The target was a DUF1579 domain-containing protein from Sphingopyxis, or possibly one domain of it. Its binding site lay across a set of β-strands and their adjoining loops.

Target sequence: MGGGGLIAPATPAESPSLAAWHGSWSGAGEAFGKPATATLEIAPGEGGATSLAYRLSIDGTPPVHYSAEADYGLDTKGRVSGKWTDSYGRTRPVSGGIEGPVWWTHWGSADVEIGRSTYALDTDGTLTVSDSVLQADGGWRVFAVLHYRRNKG

Starting design, an 88-residue minibinder: MSFEELFLSFATEEEKEFIRNSNAETQADRDEALRILARAARRIAELEAENESFKGEGAREFARARENGELNVVFLLSLFEEPKEKLQ

Computed backbone of the complex, before any changes:
């Protein structure tokens, strides 16, 4: 009998998850053409759920501050759904997914604006978050790019 | 005309084929779906504004959804997934 004991074949296909994105992150980059800093707190929840807390500061006189919280669910195919509630008191539903090291979301509405965020993990342990809006001509215009590293925890 | 049929009436035949054949599982597919559906929503709103007699079940549902702030990405993508099943 082997040292690891008898393992019944209980190796179900691994479910997609946002676990690779969990952490406390600090980032810097640009938003709306100005230097910006941000934090992301991405944490596990029950049943594969994920919470996210976002704080953004954009340079200016005075600086612009924005914050938001979101809760995301995942299905077995890695489809993401959730809600994004911001510091202006607005709540918007979110739809997204996972493709390898990239987690993406779409947010907003056709009558205001539709946006897209990508959360891309690099092999060096950084996270790049890129935010874009859908233009009338069908193209996507990037308005923010921030590069994050995990805080020590 | 149903709500889904109204949105799809502004899609080209190629775009309808995309909707029929896509699973909306990739970022690229969702980007394309939102391009098609957001354009339709903009066109429907323009027709509403230009023609007060623009009526029908789909138009009433669109007006209700816009009034309630429901033309969000989750709703729009649900039209993508639903019409795929109905177009086969």
């Amino acid at each position: 009998m082997g040292g690891g004991g008898l393992i019944a074949p209980a190796t179900p296909a691994e479910s997609p998850s946002l676990a690779a994105w969990h952490g406390s992150w600090s980032g810097a980059g640009e938003a709306f053409g100005k230097p910006a800093t941000a934090t992301l707190e991405i944490a596990p929840g029950e049943g594969g759920a994920t919470s996210l807390a976002y704080r953004l500061s954009i340079d200016g006189t005075p600086p612009v501050h924005y914050s938001a919280e979101a809760d995301y669910g995942l299905d077995t195919k890695g489809r993401v759904s959730g809600k994004w509630t911001d510091s202006y008191g607005r709540t918007r539903p979110v739809s997204g997914g996972i493709e390898g090291p990239v987690w993406w979301t779409h947010w907003g509405s056709a009558d205001v604006e539709i946006g897209r965020s990508t959360y891309a993990l690099d092999t060096d342990g950084t996270l790049t978050v890129s935010d874009s809006v859908l233009q009338a001509d069908g193209g996507w215009r990037v308005f923010a790019v921030l590069h994050y590293r995990r805080n020590k925890g | 005309m149903s709500f889904e049929e109204l949105f799809l009436s502004f899609a080209t035949e190629e775009e309808k084929e995309f909707i029929r054949n896509s699973n909306a599982e990739t970022q690229a597919d969702r980007d394309e779906a939102l391009r098609i559906l957001a354009r339709a929503a903009r066109r429907i709103a323009e027709l509403e504004a230009e023609n007060e007699s623009f009526k029908g079940e789909g138009a009433r549902e669109f007006a209700r959804a816009r009034e309630n702030g429901e033309l969000n990405v989750v709703f729009l993508l649900s039209l993508f997934e639903e019409p795929k099943e109905k177009l086969q």

The target's strands displayed Arg79, Pro93, Ser95, Glu99, Trp104, His106, Ile114, Arg116 and Trp140, and a loop ran from Gly108 to Asp111. The binder faced them with helix 3, helix 5 and neighbouring loops. All structures and binding effects described here were computed, not measured in a laboratory.

Every swap was made in the binder. Each mutant was built on the best design so far, the current lead, and compared with it.

## Positions 72 and 76

With p.Asn72Tyr + p.Leu76Val, predicted binding was weaker. The binder's loop residue Asn72 had rested against target Pro93 and Ser109, while Leu76 in helix 5 only grazed target Ala110 and Ile114. The mutant could not be placed reliably, so its contacts were unknown. A bulky tyrosine may have crowded the loop, or β-branched valine may have strained the helix.

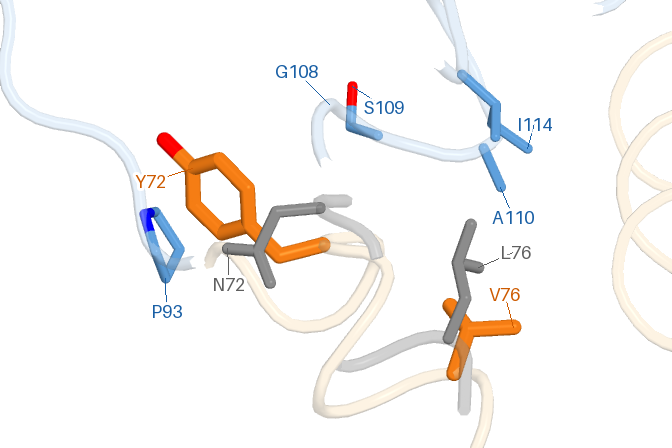
The p.Asn72Tyr + p.Leu76Val swaps near target Pro93, Ser109, Ala110 and Ile114, with old side chains in gray, new ones in orange and target residues in blue. Throughout, dashed lines are the polar contacts of just the one model drawn; only those that persist from model to model count as bonds in the text.

## Positions 23 and 35

The pair p.Asn23Asp + p.Arg35Lys was predicted to be harmless. The binder's Asn23, in a loop, had brushed target Arg79, and aspartate found no lasting partner despite its complementary charge. In helix 3, lysine lay against target Gly138 as arginine had, preserving a long, positive side chain. The starting design remained the current lead.

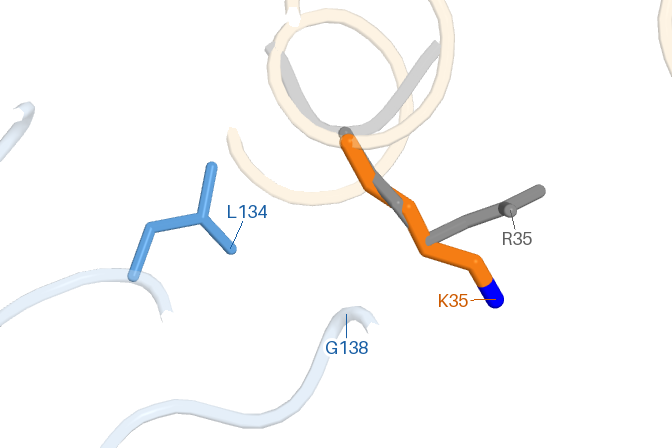
The p.Arg35Lys swap beside target Leu134 and Gly138.

## Position 27

The swap p.Gln27Met increased predicted affinity. This helix 3 residue kept its backbone hydrogen bond to target Glu99 and its packing on Trp104, and now also reached target Arg116 and Thr118. Methionine's flexible, nonpolar chain probably covered this patch more fully. Elsewhere, binder Leu71 gained contact with target Asp111 and binder Val74 with target Ser95, while binder Thr26 left target Glu99. This mutant became the current lead.

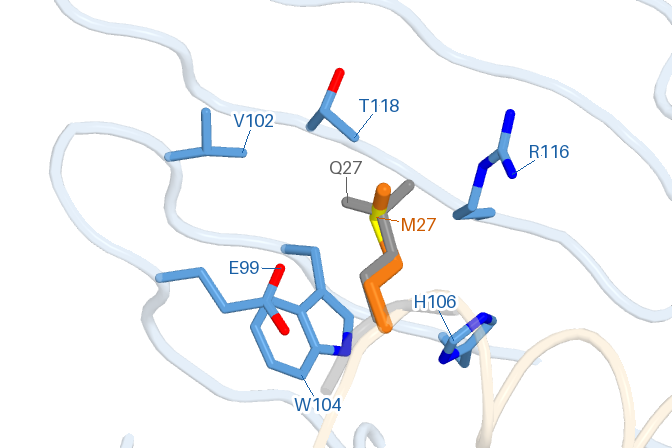
The p.Gln27Met swap among target Glu99, Trp104, Arg116 and Thr118.

## Positions 27 and 30

The mutant p.Met27Gln + p.Arg30Gln underperformed in silico. Restoring glutamine at 27 gave up the packing on target Arg116 and Thr118. The binder's Arg30, also in helix 3, had hydrogen-bonded to target Ser95 and the Gly96 backbone, despite the like charge of target Arg79 nearby. The shorter Gln30 bonded to target Trp104 and His106 instead. Either swap could have caused the decline.

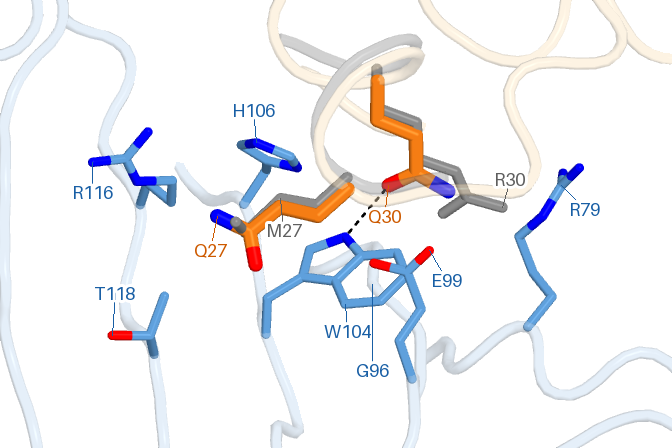
The p.Met27Gln + p.Arg30Gln swaps near target Arg79, Gly96, Trp104, His106 and Arg116.

## Position 25

Predicted affinity was essentially unchanged by p.Glu25Asp. In the current lead, the binder's loop residue Glu25 only skimmed target Trp104, whereas aspartate formed a salt bridge with target Arg79. Binder Leu71 meanwhile lost contact with target Asp111. Exposed charge pairs compete with water, which may be why this one earned nothing. The swap was not kept.

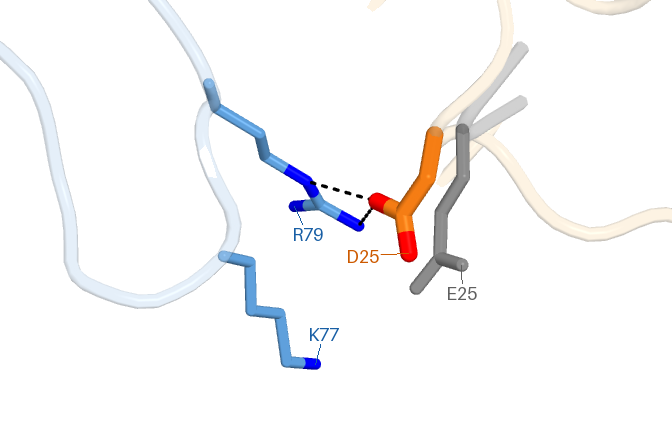
The p.Glu25Asp swap near target Lys77 and Arg79.

## Positions 27 and 41

Under p.Met27Gln + p.Ala41Val, the modelled interface deteriorated. Further along helix 3, valine packed against target Ala110, which alanine had scarcely reached. However, Gln27 again withdrew from target Arg116 and Thr118, and binder Arg35 lost a hydrogen bond to the target's Gly138 backbone. These losses apparently outweighed anything the valine added.

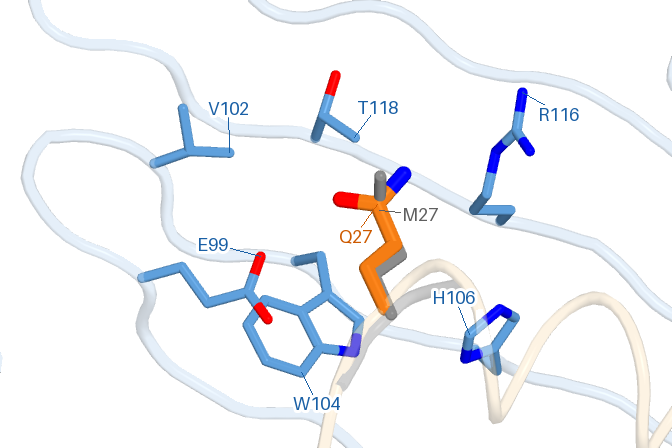
The p.Met27Gln swap facing target Glu99, Trp104, Arg116 and Thr118.

## Positions 5 and 27

The combination p.Glu5Asp + p.Met27Gln was predicted to be harmful. Binder position 5, in helix 1, had no persistent target contact with either acid. Gln27 showed the same reduced packing as before, and the contacts that had arrived with methionine at binder Leu71 and Val74 disappeared. Losing methionine was the likelier cause, and the Met27 design stayed the current lead.

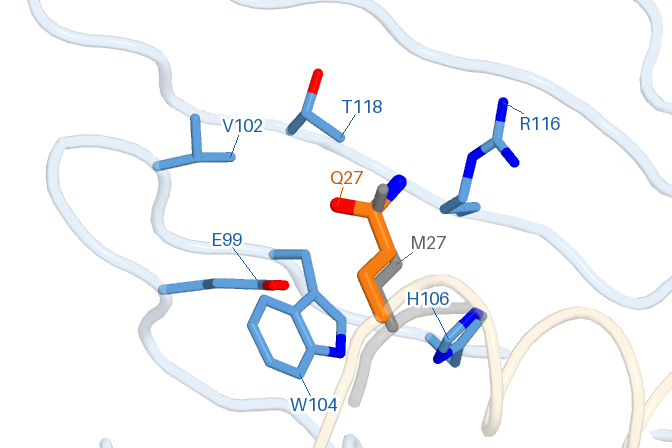
The p.Met27Gln swap with target Val102, Trp104, His106, Arg116 and Thr118.

## Positions 73 and 77

Predicted affinity decreased with p.Val73Thr + p.Leu77Ala, both in helix 5. The binder's Val73 had nestled against target His106, Trp107 and Ile114 and made a backbone-to-backbone hydrogen bond with Gly108. In the mutant the binder shifted, Thr73 merely grazed target Pro93, and binder Leu71 lost its backbone bond to target Ala110.

Threonine has valine's shape but carries a hydroxyl, which probably suited this largely nonpolar spot poorly. Ala77 also gave up leucine's faint contact with target Ser95, so the cause was not isolated.

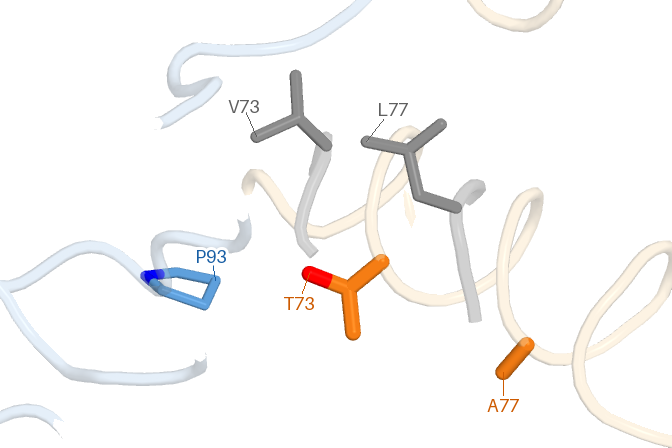
The p.Val73Thr + p.Leu77Ala swaps near target Pro93, with the old binder laid onto the new pose.

## Positions 71 and 76

For p.Leu71Glu + p.Leu76Met, predicted binding was much weaker. The binder's loop residue Leu71 had bonded through its backbone to target Ala110 and leaned on Asp111, while Leu76 was marginal to the interface. No dependable pose emerged for the mutant. Repulsion between Glu71 and target Asp111 was plausible, as was the loss of leucine's hydrophobic bulk, and Met76 may have contributed.

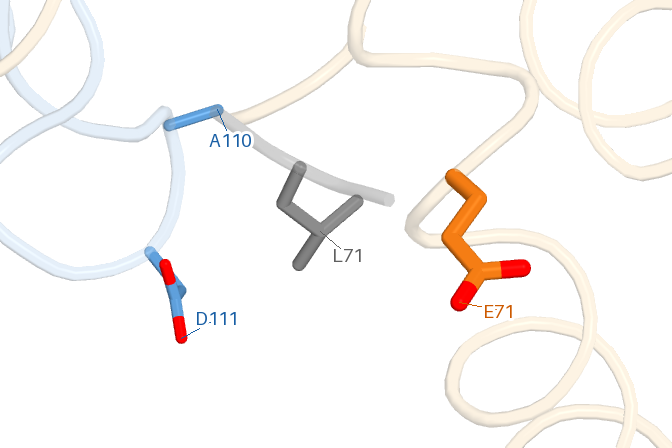
The p.Leu71Glu swap beside target Ala110 and Asp111, with the mutant laid onto the earlier design's pose.

## Positions 41 and 83

The mutant p.Ala41Val + p.Pro83Gln outperformed the current lead in silico. Val41 again closed onto target Ala110, a natural pairing of small nonpolar groups, this time with Met27 retained. Binder position 83 made no steady target contact before or after, though removing a proline could have steadied helix 5. The gain came even though binder Val74 lost contact with target Val94 and Ser95. Both swaps were carried forward, with the credit unresolved.

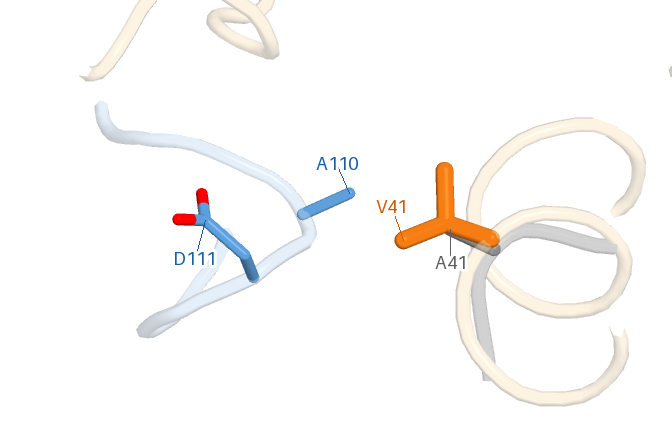
The p.Ala41Val swap beside target Ala110 and Asp111.

## Positions 27 and 48

With p.Met27Gln + p.Glu48Ile, the modelled interface improved greatly. Gln27 kept the backbone bond to target Glu99 and packed on Trp104 and Arg116, losing Thr118. Binder position 48, in helix 3, had no steady target contact as either residue, so the contacts did not explain the gain.

Since earlier returns to glutamine had accompanied declines, Ile48 was the likelier contributor, perhaps by stabilizing the binder's fold, but it was never tested alone. This mutant became the current lead.

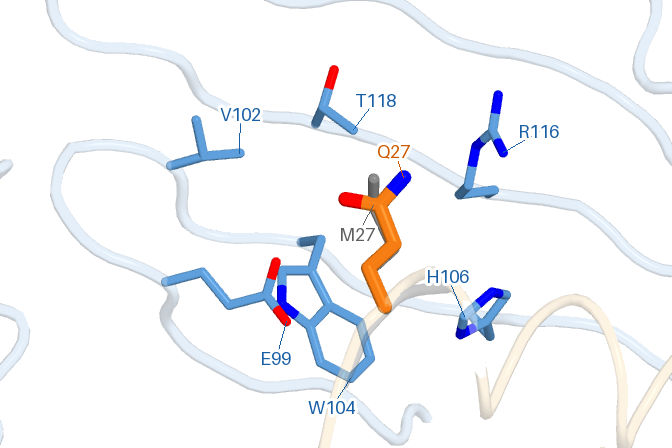
The p.Met27Gln swap against target Glu99, Trp104, Arg116 and Thr118.

## Positions 34 and 76

Predicted affinity fell sharply with p.Leu34Ser + p.Leu76Phe. The binder's Leu34, in helix 3, had packed on target His106. Serine hydrogen-bonded to that histidine and touched Ile114, but offered far less nonpolar surface. Phe76 lost leucine's light contact with target Ala110 and Ile114, and binder Arg30 and Arg42 lost their bonds to the target backbone at Gly96 and Ala136, respectively. Either swap may have disturbed how the helices sat.

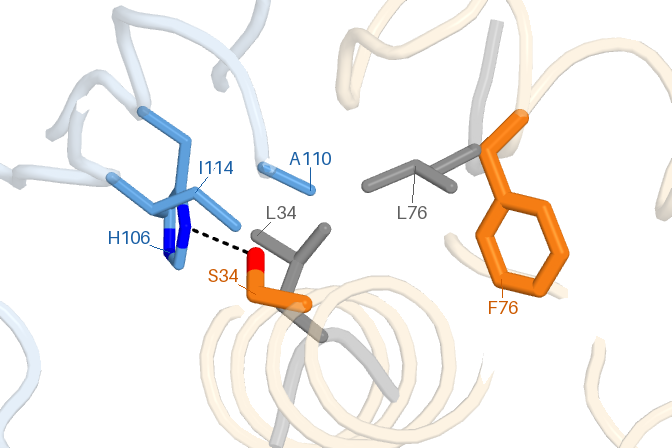
The p.Leu34Ser + p.Leu76Phe swaps near target His106, Ala110 and Ile114.

## Positions 26 and 30

The pair p.Thr26Glu + p.Arg30His was predicted to be very harmful. Binder loop position 26 stayed at the fringe of target Glu99 and Trp104, although it now brought a negative charge near Glu99. His30 only brushed target Trp104 and His106, losing arginine's hydrogen bonds to Ser95 and Gly96. Histidine probably lacked the reach to replace them.

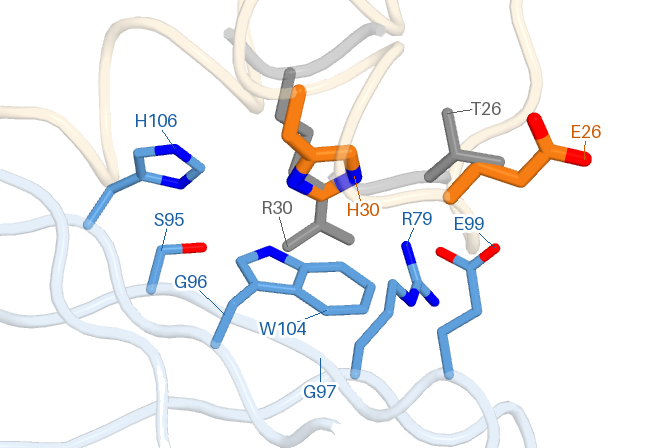
The p.Thr26Glu + p.Arg30His swaps near target Ser95, Gly96, Glu99, Trp104 and His106.

## Positions 30 and 72

The modelled interface deteriorated markedly with p.Arg30Tyr + p.Asn72Arg. Tyr30 packed on target Ser95, Trp104 and His106 but made none of arginine's hydrogen bonds. Arg72 kept target Pro93 and added Ser109, and binder Glu81 gained a salt bridge with target Arg79. As with glutamine and histidine at 30, losing the bonds to target Ser95 and Gly96 accompanied a decline, though a second swap was present each time.

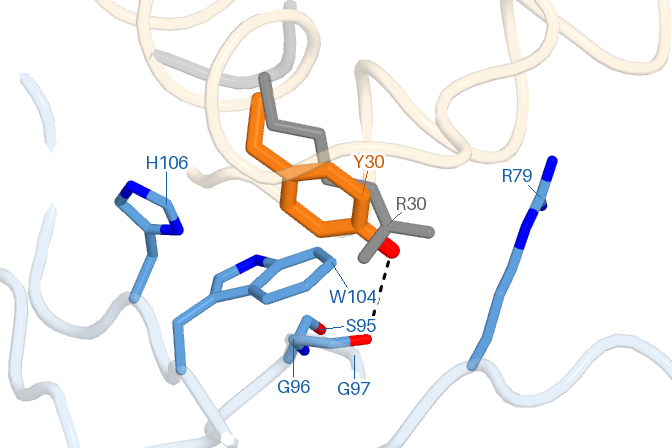
The p.Arg30Tyr swap among target Arg79, Ser95, Gly96, Trp104 and His106.

## Positions 25 and 31

Predicted binding weakened with p.Glu25Asp + p.Asp31Asn. Binder Asp25 again paired with target Arg79. In helix 3, Asn31 kept aspartate's hydrogen bond to target His106 and its packing on Trp140, but the salt bridge to target Arg116 became a hydrogen bond. Binder Gln27 also lost contact with that arginine. Because p.Glu25Asp alone had been neutral in an earlier design, Asn31 was the stronger suspect.

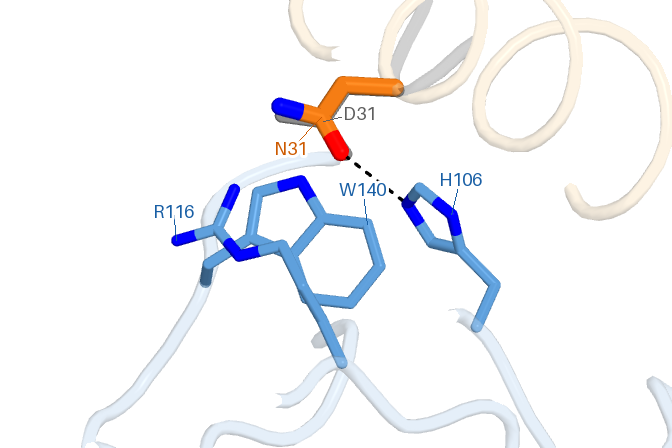
The p.Asp31Asn swap facing target His106, Arg116 and Trp140.

## Position 71

On its own, p.Leu71Arg greatly decreased predicted affinity. Arginine kept the backbone bond to target Ala110 and added both packing and a salt bridge with target Asp111, so the contacts did not account for the result. With both charges having fared badly here, leucine's hydrophobic side chain may have been supporting the binder's own loop.

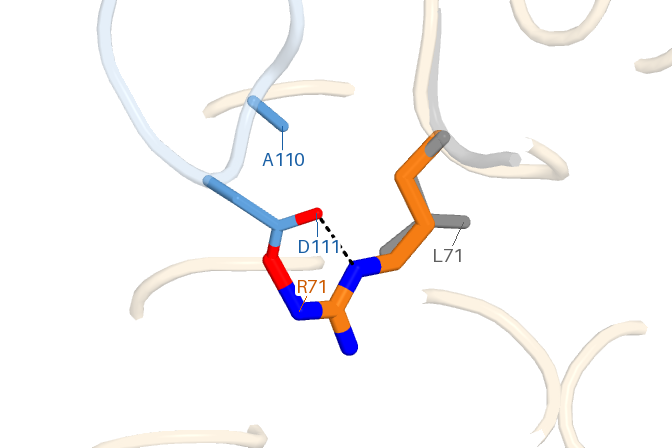
The p.Leu71Arg swap beside target Ala110 and Asp111.

## Positions 27 and 31

The mutant p.Gln27His + p.Asp31Ser performed about as well as the current lead in silico. His27 reproduced glutamine's contacts with target Glu99, Trp104 and Arg116. Ser31 hydrogen-bonded to target His106 and Arg116 and packed on Trp140, while binder Arg30, Arg35 and Asn72 gained packing on target His106, Leu134 and Ser109, respectively. The salt bridge thus appeared dispensable in this setting, so lost charge alone was an incomplete explanation for Asn31. Neither swap was kept.

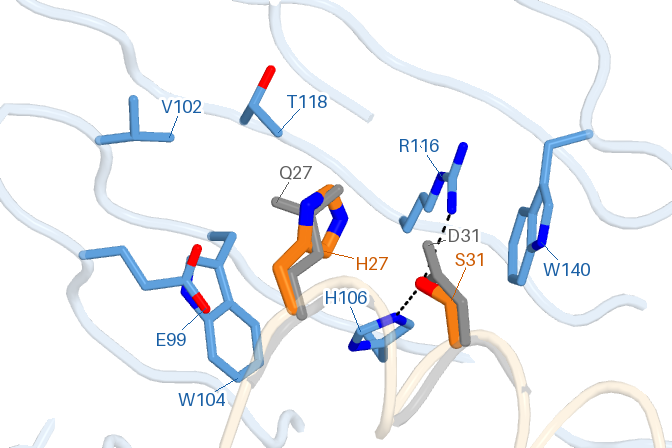
The p.Gln27His + p.Asp31Ser swaps near target Glu99, Trp104, His106, Arg116 and Trp140.

## What the target favored

The best design differed from the start by p.Ala41Val + p.Glu48Ile + p.Pro83Gln, with position 27 back at glutamine. It greatly outperformed the start in silico, and its interface was modelled with confidence.

Final design: MSFEELFLSFATEEEKEFIRNSNAETQADRDEALRILARAVRRIAELIAENESFKGEGAREFARARENGELNVVFLLSLFEEQKEKLQ

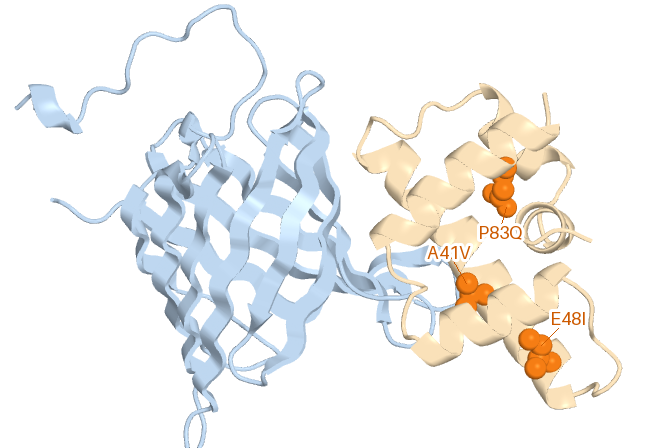
The whole final complex, with the target in pale blue, the binder in pale orange and side chains that differ from the start as orange spheres.

Along binder helix 3, the predictions favored a side chain at 27 that could lie across target Trp104 and Arg116. Methionine helped early, while glutamine, and histidine alongside Ser31, served later. They favored arginine at 30 to reach target Ser95 and Gly96, and a small hydrogen-bonding residue at 31 for target His106 and Arg116, with aspartate the safest choice. Nonpolar Leu34 covered target His106 and Val41 met target Ala110, while binder Arg35 and Arg42 rested on target Gly138 and Ala136.

Around the start of binder helix 5, the predictions favored hydrophobic Leu71 and Val73, whose backbones bonded to target Ala110 and Gly108, with binder Asn72 and Val74 against target Pro93. Ile48 and Gln83 belonged to the best design without steadily touching the target.

The changes to avoid were charge at 71 and, on the evidence of paired swaps only, polar residues at 34 or 73, asparagine at 31, and replacement of Arg30, Asn72 or Leu76. New salt bridges to target Arg79 or Asp111 brought no predicted gain.